Designing a minibinder against a CinA family protein

The target is a CinA family protein from Mycobacteriales, possibly a single domain of it: MCSPVQLAEAIAELAGKTGRTVAVAESLTGGKIASYLAAAPSAGTWFRGAVVAYARDVKTSVLDVPDCPVVSETCARHMASNVGKLLGADMALGVTGEGGPEPQEDVPPGTVWFASSTPWGIFAELHDYDGDPGEIVDCAVVQGLRILIDKLKEDRDAQDDEERQG

The starting design is a 79-residue minibinder: MDKARYEMISRRLEEYFRNGIARKISYTGPDGELTVEVKKNEKGEYILRVRLEEEKEYTFKTIEEVIERLRKILREAAQ

Co-folded model of the target and the binder:
């Protein structure tokens, strides 16, 4: 089990190996993912920054998210794609979800959508977490960091394969 | 979908669904589109819904069966 600090250190190492830059758009996680990334080694060389689009109209005005449910695949995909364009990053993560305790837009607490925008496409995934709002946010932070690791590893492996063939 | 990307995606999906940490995963890019969703019904059966060119749905008793079918679908898509 890796702590968020250890996960962010892994991201820093992978970003260095791949030469990729990273940005994040956060909602329920409140900037916690960005905080871990900024504290990681050499962050100034690979971490482009973050947008905390907590309110619905901030998602629209800052990240150009269309009129859609804020806890949705569509919202997460636009958050990721548009923060990447805005901040000039190769890899971008978007995360939006319902931390509770009350449901929002008929979405149960613990429902979290993630998206990642990469040079080879946009991925999205839906997770359901148990617990109070703090526990849900903590789970979302860890998963966001894991997604970034996974995409950077995919890129590293693809670059290694090109070198062997090329 | 090229072989190396298929292998990475397949390993990733198996880990996520086997551990129960994701219900739905989608991809959109130059290689095409893919959506995979796994749910449980009231009988405790696993419903696998996969969209490539068209949407198909399967029902299985175990998560192992879901993973095996998903591997076959992704391998065929990689050819």
């Amino acid at each position: 089990m890796c702590s968020p600090v250890q996960l962010a250190e892994a991201i820093a190492e992978l970003a260095g190996k791949t030469g990729r830059t990273v940005a994040v758009a956060e909602s329920l996680t409140g900037g916690k993912i960005a905080s871990y990334l900024a504290a990681a080694p050499s962050a100034g060389t690979w971490f482009r920054g973050a947008v905390v689009a907590y309110a619905r109209d901030v998602k629209t005005s800052v990240l150009d998210v269309p009129d859609c449910p804020v806890v949705s695949e569509t919202c997460a995909r636009h958050m990721a794609s548009n923060v990447g364009k805005l901040l000039g990053a190769d890899m971008a993560l978007g995360v939006t979800g319902e931390g509770g305790p009350e449901p929002q837009e008929d979405v149960p607490p613990g429902t979290v959508w993630f998206a990642s925008s990469t040079p080879w496409g946009i991925f999205a995934e839906l997770h359901d977490y148990d617990g109070d709002p703090g526990e849900i946010v903590d789970c979302a932070v860890v998963q966001g960091l894991r997604i970034l690791i996974d995409k950077l590893k995919e890129d590293r492996d693809a670059q290694d394969d090109e070198e062997r063939q090329g | 979908m090229d072989k190396a990307r298929y292998e990475m995606i397949s390993r990733r999906l198996e880990e996520y669904f086997r551990n129960g940490i994701a219900r739905k995963i989608s991809y959109t890019g130059p290689d095409g589109e893919l959506t995979v969703e796994v749910k449980k019904n009231e009988k405790g059966e696993y419903i696998l819904r996969v969209r490539l060119e068209e949407e198909k749905e399967y029902t299985f008793k175990t998560i192992e069966e879901v993973i095996e079918r998903l591997r076959k679908i992704l391998r065929e898509a990689a050819q």

The binder's first strand lies along a target strand, making backbone hydrogen bonds to the target's I122, A124 and L126. Its first helix reaches the target's W120 and a charged helical patch of D150, K151 and E154. Each round changes the template, meaning the best design so far, and is compared with it. All the structures here, and every gain, loss or tie, are computational estimates rather than measurements.

What happens with R to N at position 12 and S to N at position 26? Predicted binding is far weaker. In the template, helix residue R12 forms salt bridges with the target's D150 and E154, and strand residue S26 hydrogen bonds to the target's E73. Asparagine lacks arginine's charge and reach and is bulkier than serine, but the variant has no reliable pose to show which matters.

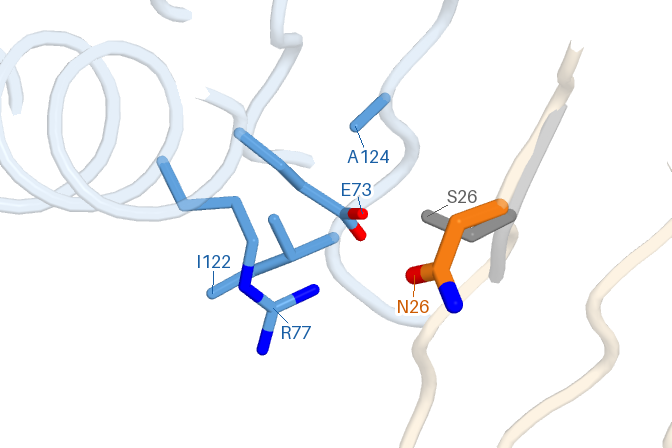
S to N at position 26, overlaid on the template's pose near target E73, R77, I122 and A124, with the old side chain gray, the new one orange and target residues blue. These views use one predicted model apiece and draw its polar contacts as dashes; only those that persist from model to model count as bonds in the text.

How about E to S at position 15 and A to L at position 77? Predicted binding is essentially unchanged, and the template stays. Neither helix position holds a steady target contact before or after, which may explain the tie despite small rearrangements elsewhere.

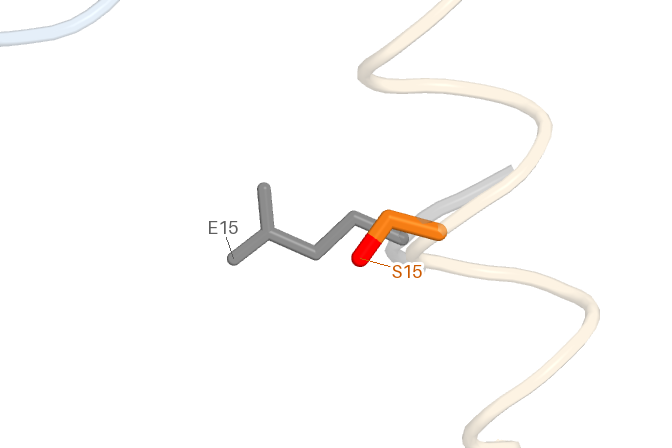
E to S at position 15, with no target residue near enough to draw.

What do R to A at position 12 and Y to L at position 27 do? The design ranks far lower, with no dependable pose. Strand residue Y27 normally rests against the target's F123 and hydrogen bonds to the backbone of its W120. Leucine has neither ring nor hydroxyl, and alanine cannot make R12's salt bridges, so either loss could be responsible.

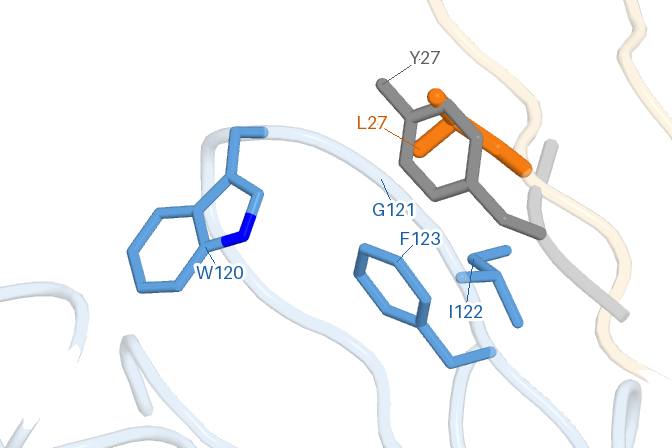
Y to L at position 27, beside target W120, G121, I122 and F123.

Next, what of S to K at position 10, E to K at position 14 and Y to F at position 27? The set is computed to be highly unfavorable, and its placement is uncertain. The binder's S10 and E14 have no steady target contacts to lose. Phenylalanine lacks the hydroxyl for Y27's hydrogen bond, a possible cause, though the added helix charge could also matter.

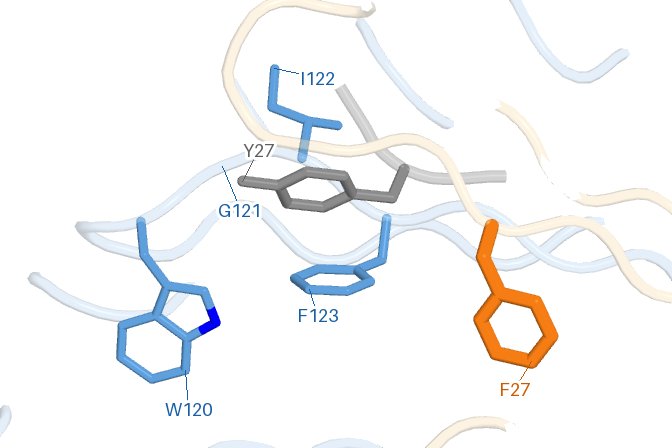
Y to F at position 27, overlaid on the template's pose near target W120 to F123.

What follows from R to K at position 5, F to E at position 17 and Y to F at position 27? The binder is predicted to bind much more weakly. K5 only grazes the target's W120, where R5 lay against it, and position 17 stays out of contact. F27 packs against the target's G121 and F123 but loses the hydrogen bond. The pose shifts too, breaking the salt bridge between binder K24 and target E73.

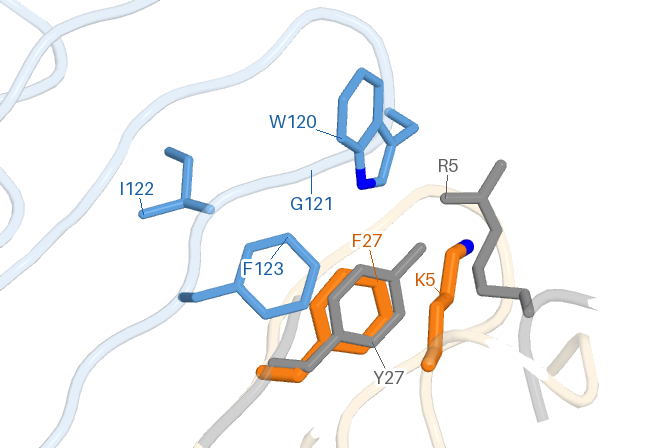
Y to F at position 27 and R to K at position 5, with target W120 to F123.

And A to E at position 4, with F to E at position 17 and Y to F at position 27? These are predicted to destabilize the complex greatly, and no trustworthy pose emerges. The binder's A4 brushes the target's D161, so glutamate there might be repelled. Losing the Y27 hydroxyl, or a hydrophobic F17 that may support the binder's fold, could also contribute.

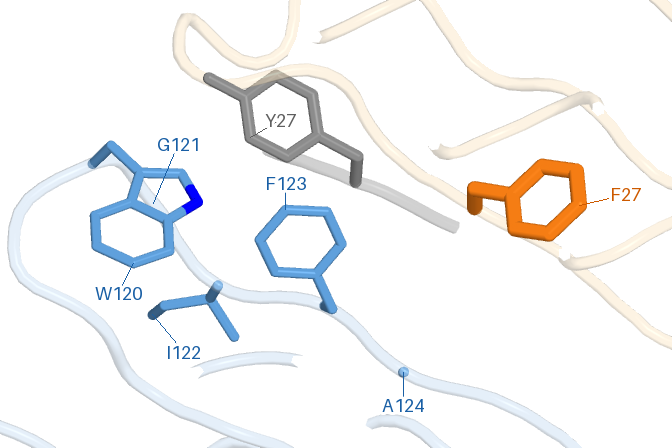
Y to F at position 27, overlaid on the template's pose near target W120 to F123 and A124.

How do M to P at position 8 and R to Y at position 23 fare? Predicted binding is much weaker, with the pose unresolved. In the template, M8 leans on the target's E154, while R23 pairs its backbone with the target's L126 and its charge with D128. Proline tends to disrupt a helix, and tyrosine cannot form that salt bridge.

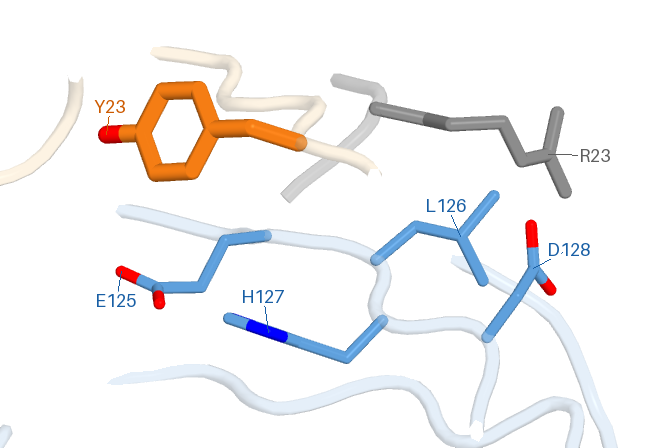
R to Y at position 23, beside target E125, L126, H127 and D128.

What about A to K at position 4 and I to D at position 21? Predicted binding is stronger, and this becomes the template. K4 forms a salt bridge with the target's D161, which alanine only brushed. In the loop, D21 keeps the backbone hydrogen bond to the target's H127 but gives up isoleucine's packing there. The new charge pair is a plausible reason, though the changes are not tested separately.

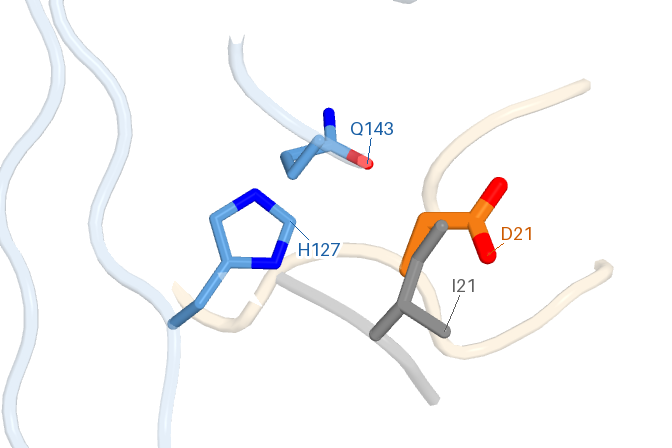
I to D at position 21, near target H127 and Q143.

What comes of E to S at position 15 and Y to F at position 27? The design ranks lower. Position 15 still has no steady target contact. F27 packs against the target's W120, G121 and F123, but the hydrogen bond to W120 is gone. Since S15 was part of an earlier tie, the missing hydroxyl is the likelier cause.

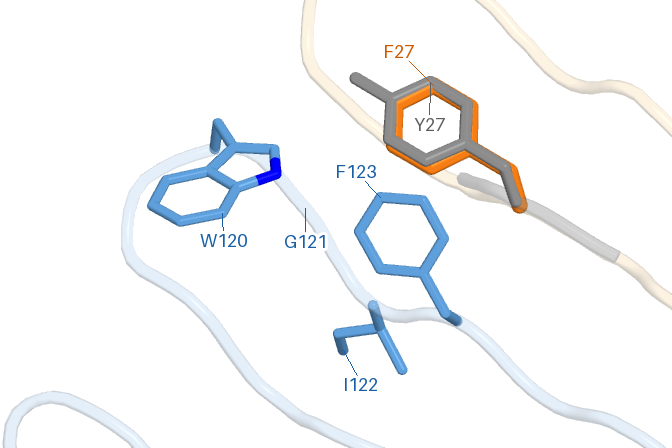
Y to F at position 27, beside target W120 to F123.

How does the template respond to K to E at position 4, E to A at position 15 and Y to F at position 27? The combination is computed to be very unfavorable. E4 puts a negative charge beside the target's D161, replacing a salt bridge. A15 makes no steady contact, and F27 again packs without hydrogen bonding. Repulsion may compound the loss of the hydroxyl.

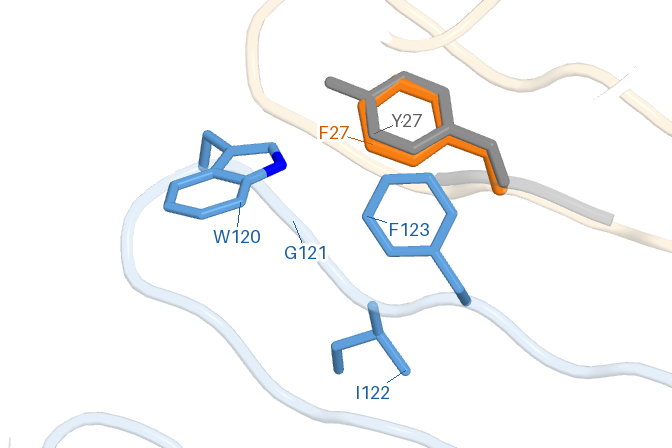
Y to F at position 27, with target W120, G121, I122 and F123.

What about S to G at position 26 and Y to V at position 27? The binder is predicted to bind far more weakly and cannot be placed with confidence. These changes remove the side chains that hydrogen bond to the target's E73 and W120. Glycine's flexibility may also loosen the strand where it pairs with the target's A124.

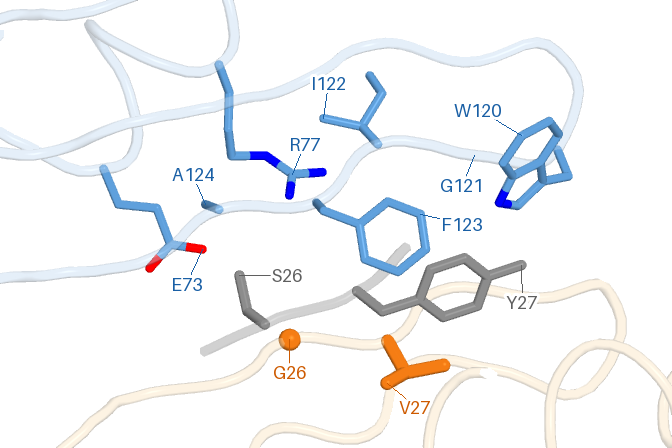
S to G at position 26 and Y to V at position 27, overlaid on the template's pose near target E73, R77 and W120 to A124.

What happens with D to H at position 21, K to V at position 24 and I to T at position 25? The result ranks much lower. H21 trades a hydrogen bond to the target's H127 for contacts with its D128 and Y129. V24 keeps lysine's packing against the target's W113 and L126, while T25 only skims the target's E125, where isoleucine packed. Thinner packing and the loss of a positive charge near the target's E73 may both count.

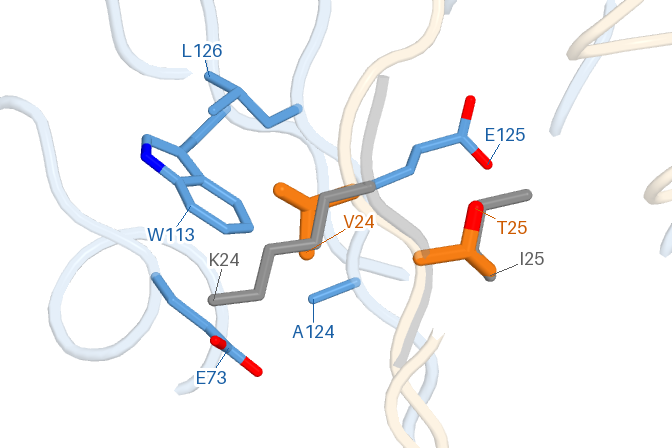
K to V at position 24 and I to T at position 25, with target E73, W113, A124, E125 and L126.

What do S to K at position 10 and Y to F at position 27 do as a pair? They are predicted to destabilize the complex severely, leaving no reliable pose. S10 has no steady target contact, so suspicion falls on Y27's hydrogen bond, although that does not explain why this drop exceeds the one with S15 and F27.

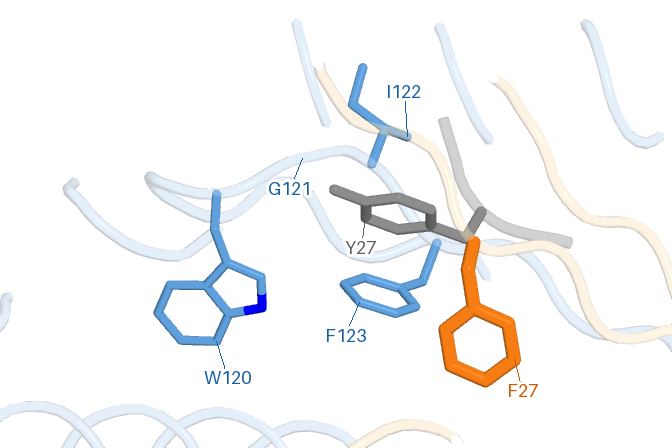
Y to F at position 27, overlaid on the template's pose beside target W120 to F123.

How about K to H at position 4 and I to K at position 25? Predicted binding is weaker. K25 keeps the packing against the target's E125 and adds a salt bridge to it. However, the mostly uncharged H4 loses the bridge to the target's D161, and binder K24 stops packing against target L126. The new charge pair apparently does not make up for these losses.

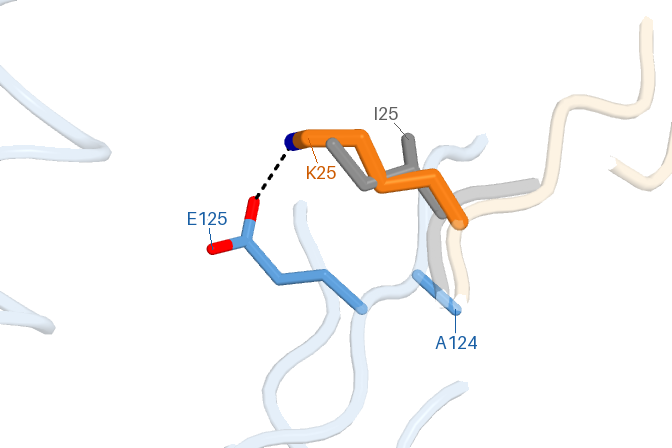
I to K at position 25, near target A124 and E125.

What follows from I to V at position 25, Y to I at position 27 and P to Y at position 30? The trio is computed to be strongly unfavorable. The shorter V25 hardly reaches the target's E125, and I27 retains only the contact with its F123. In the loop, Y30 settles against the target's W120, which proline just grazed. That seems a poor exchange for the lost strand contacts, and binder Y16 also loses its hydrogen bond to target D150.

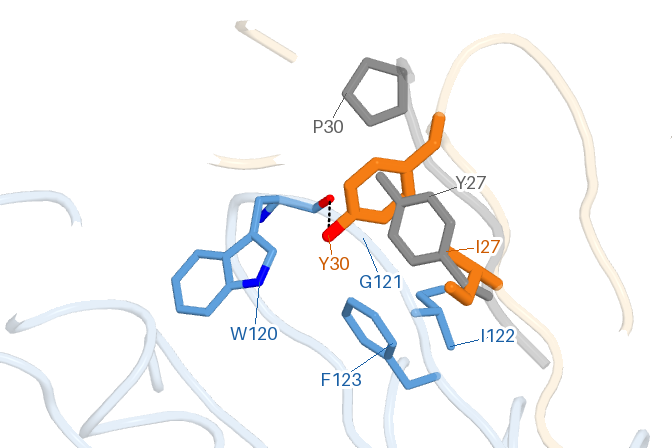
Y to I at position 27 and P to Y at position 30, with target W120 to F123.

And R to F at position 5, R to W at position 23 and I to L at position 25? Predicted binding is far weaker. F5 loses touch with the target's W120, while L25 still packs against its E125. W23 lies against the target's H127, giving up both the backbone pairing with L126 and the salt bridge to D128. Fraying at this end of the paired strands is a reasonable suspect.

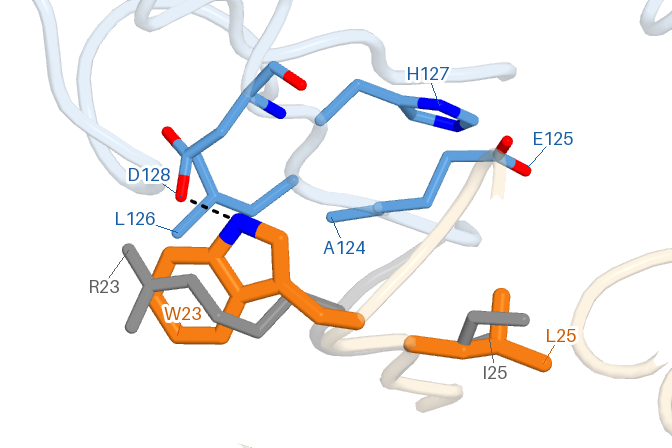
R to W at position 23 and I to L at position 25, with target A124 to D128.

What of S to K at position 10, G to L at position 20 and I to K at position 63? The binder is predicted to bind more tightly, and all three carry forward into the template. None of these helix and loop positions touches the target steadily, before or after, so their contacts do not explain the gain. The pose shifts, however. Binder R12 now packs against target F123, and binder E15 forms a salt bridge with target K151, though near the like-charged D150. Binder R5 leaves target W120, and binder Y16 loses its contacts with target E125 and D150.

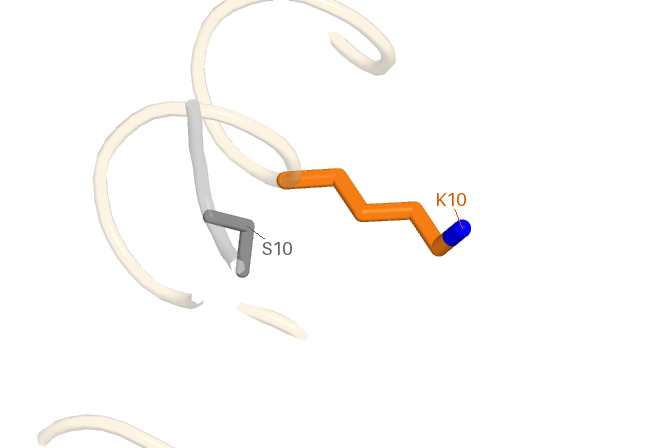
S to K at position 10, with no target residue near enough to draw.

What happens with R to Y at position 12 and E to K at position 15? The design ranks far lower. Y12 packs against the target's F123, E125 and K151 and hydrogen bonds to E125, but loses arginine's salt bridge to E154. K15 switches partners from the target's K151 to its D150, and binder N19 loses a hydrogen bond to target E125. The original charge pairs may be worth more than the added packing, though the contacts alone do not account for so large a drop.

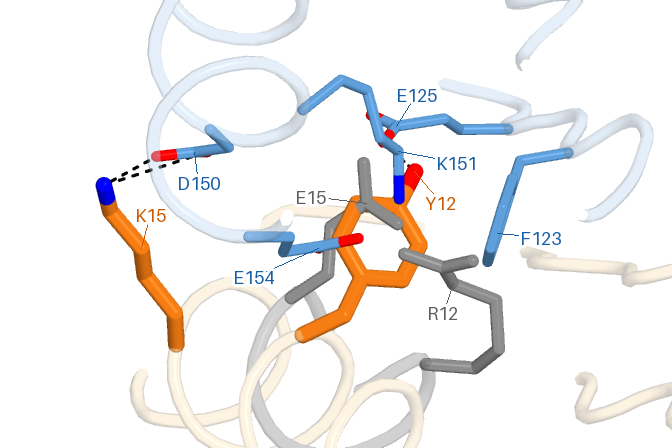
R to Y at position 12 and E to K at position 15, with the old binder overlaid on the new pose near target F123, E125, D150, K151 and E154.

The best design overall carries K4, K10, L20, D21 and K63. It ranks far higher than the start, and its interface is predicted with confidence: MDKKRYEMIKRRLEEYFRNLDARKISYTGPDGELTVEVKKNEKGEYILRVRLEEEKEYTFKTKEEVIERLRKILREAAQ

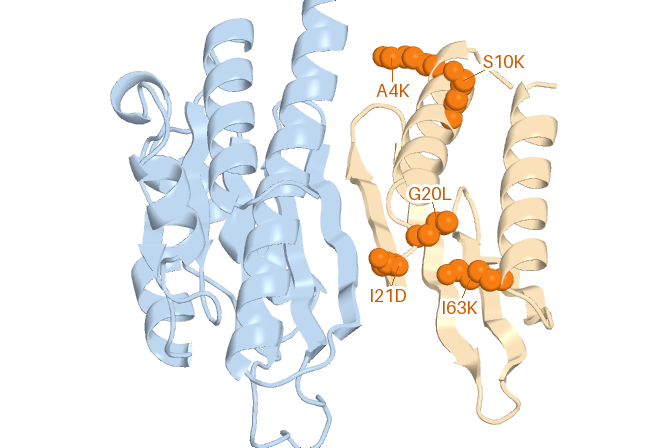
The whole final complex, with the target pale blue, the binder pale orange and side chains that differ from the start as orange spheres.

For this target, the predictions favor a binder strand that pairs with the target's I122, A124 and L126 through positions 28, 26 and 23 to 24. Along it, they favor arginine at 23 for the target's D128, lysine at 24 for its E73 and W113, a small hydrogen-bonding serine at 26 for E73, and isoleucine at 25. Position 27 appears to need tyrosine, with a ring for the target's F123 and a hydroxyl for the W120 backbone. Every variant replacing it ranks lower, though always alongside other changes.

On the binder's helix, the predictions favor complementary charges: arginines at 11 and 12 for the target's E154, and glutamate at 15 for its K151. Lysine at 4 belongs to a favorable pair of changes, although its salt bridge is absent from the final pose. The predictions argue against an acid near the target's D161, proline within the helix, glycine in the paired strand, and trading R12 or R23 for an aromatic ring.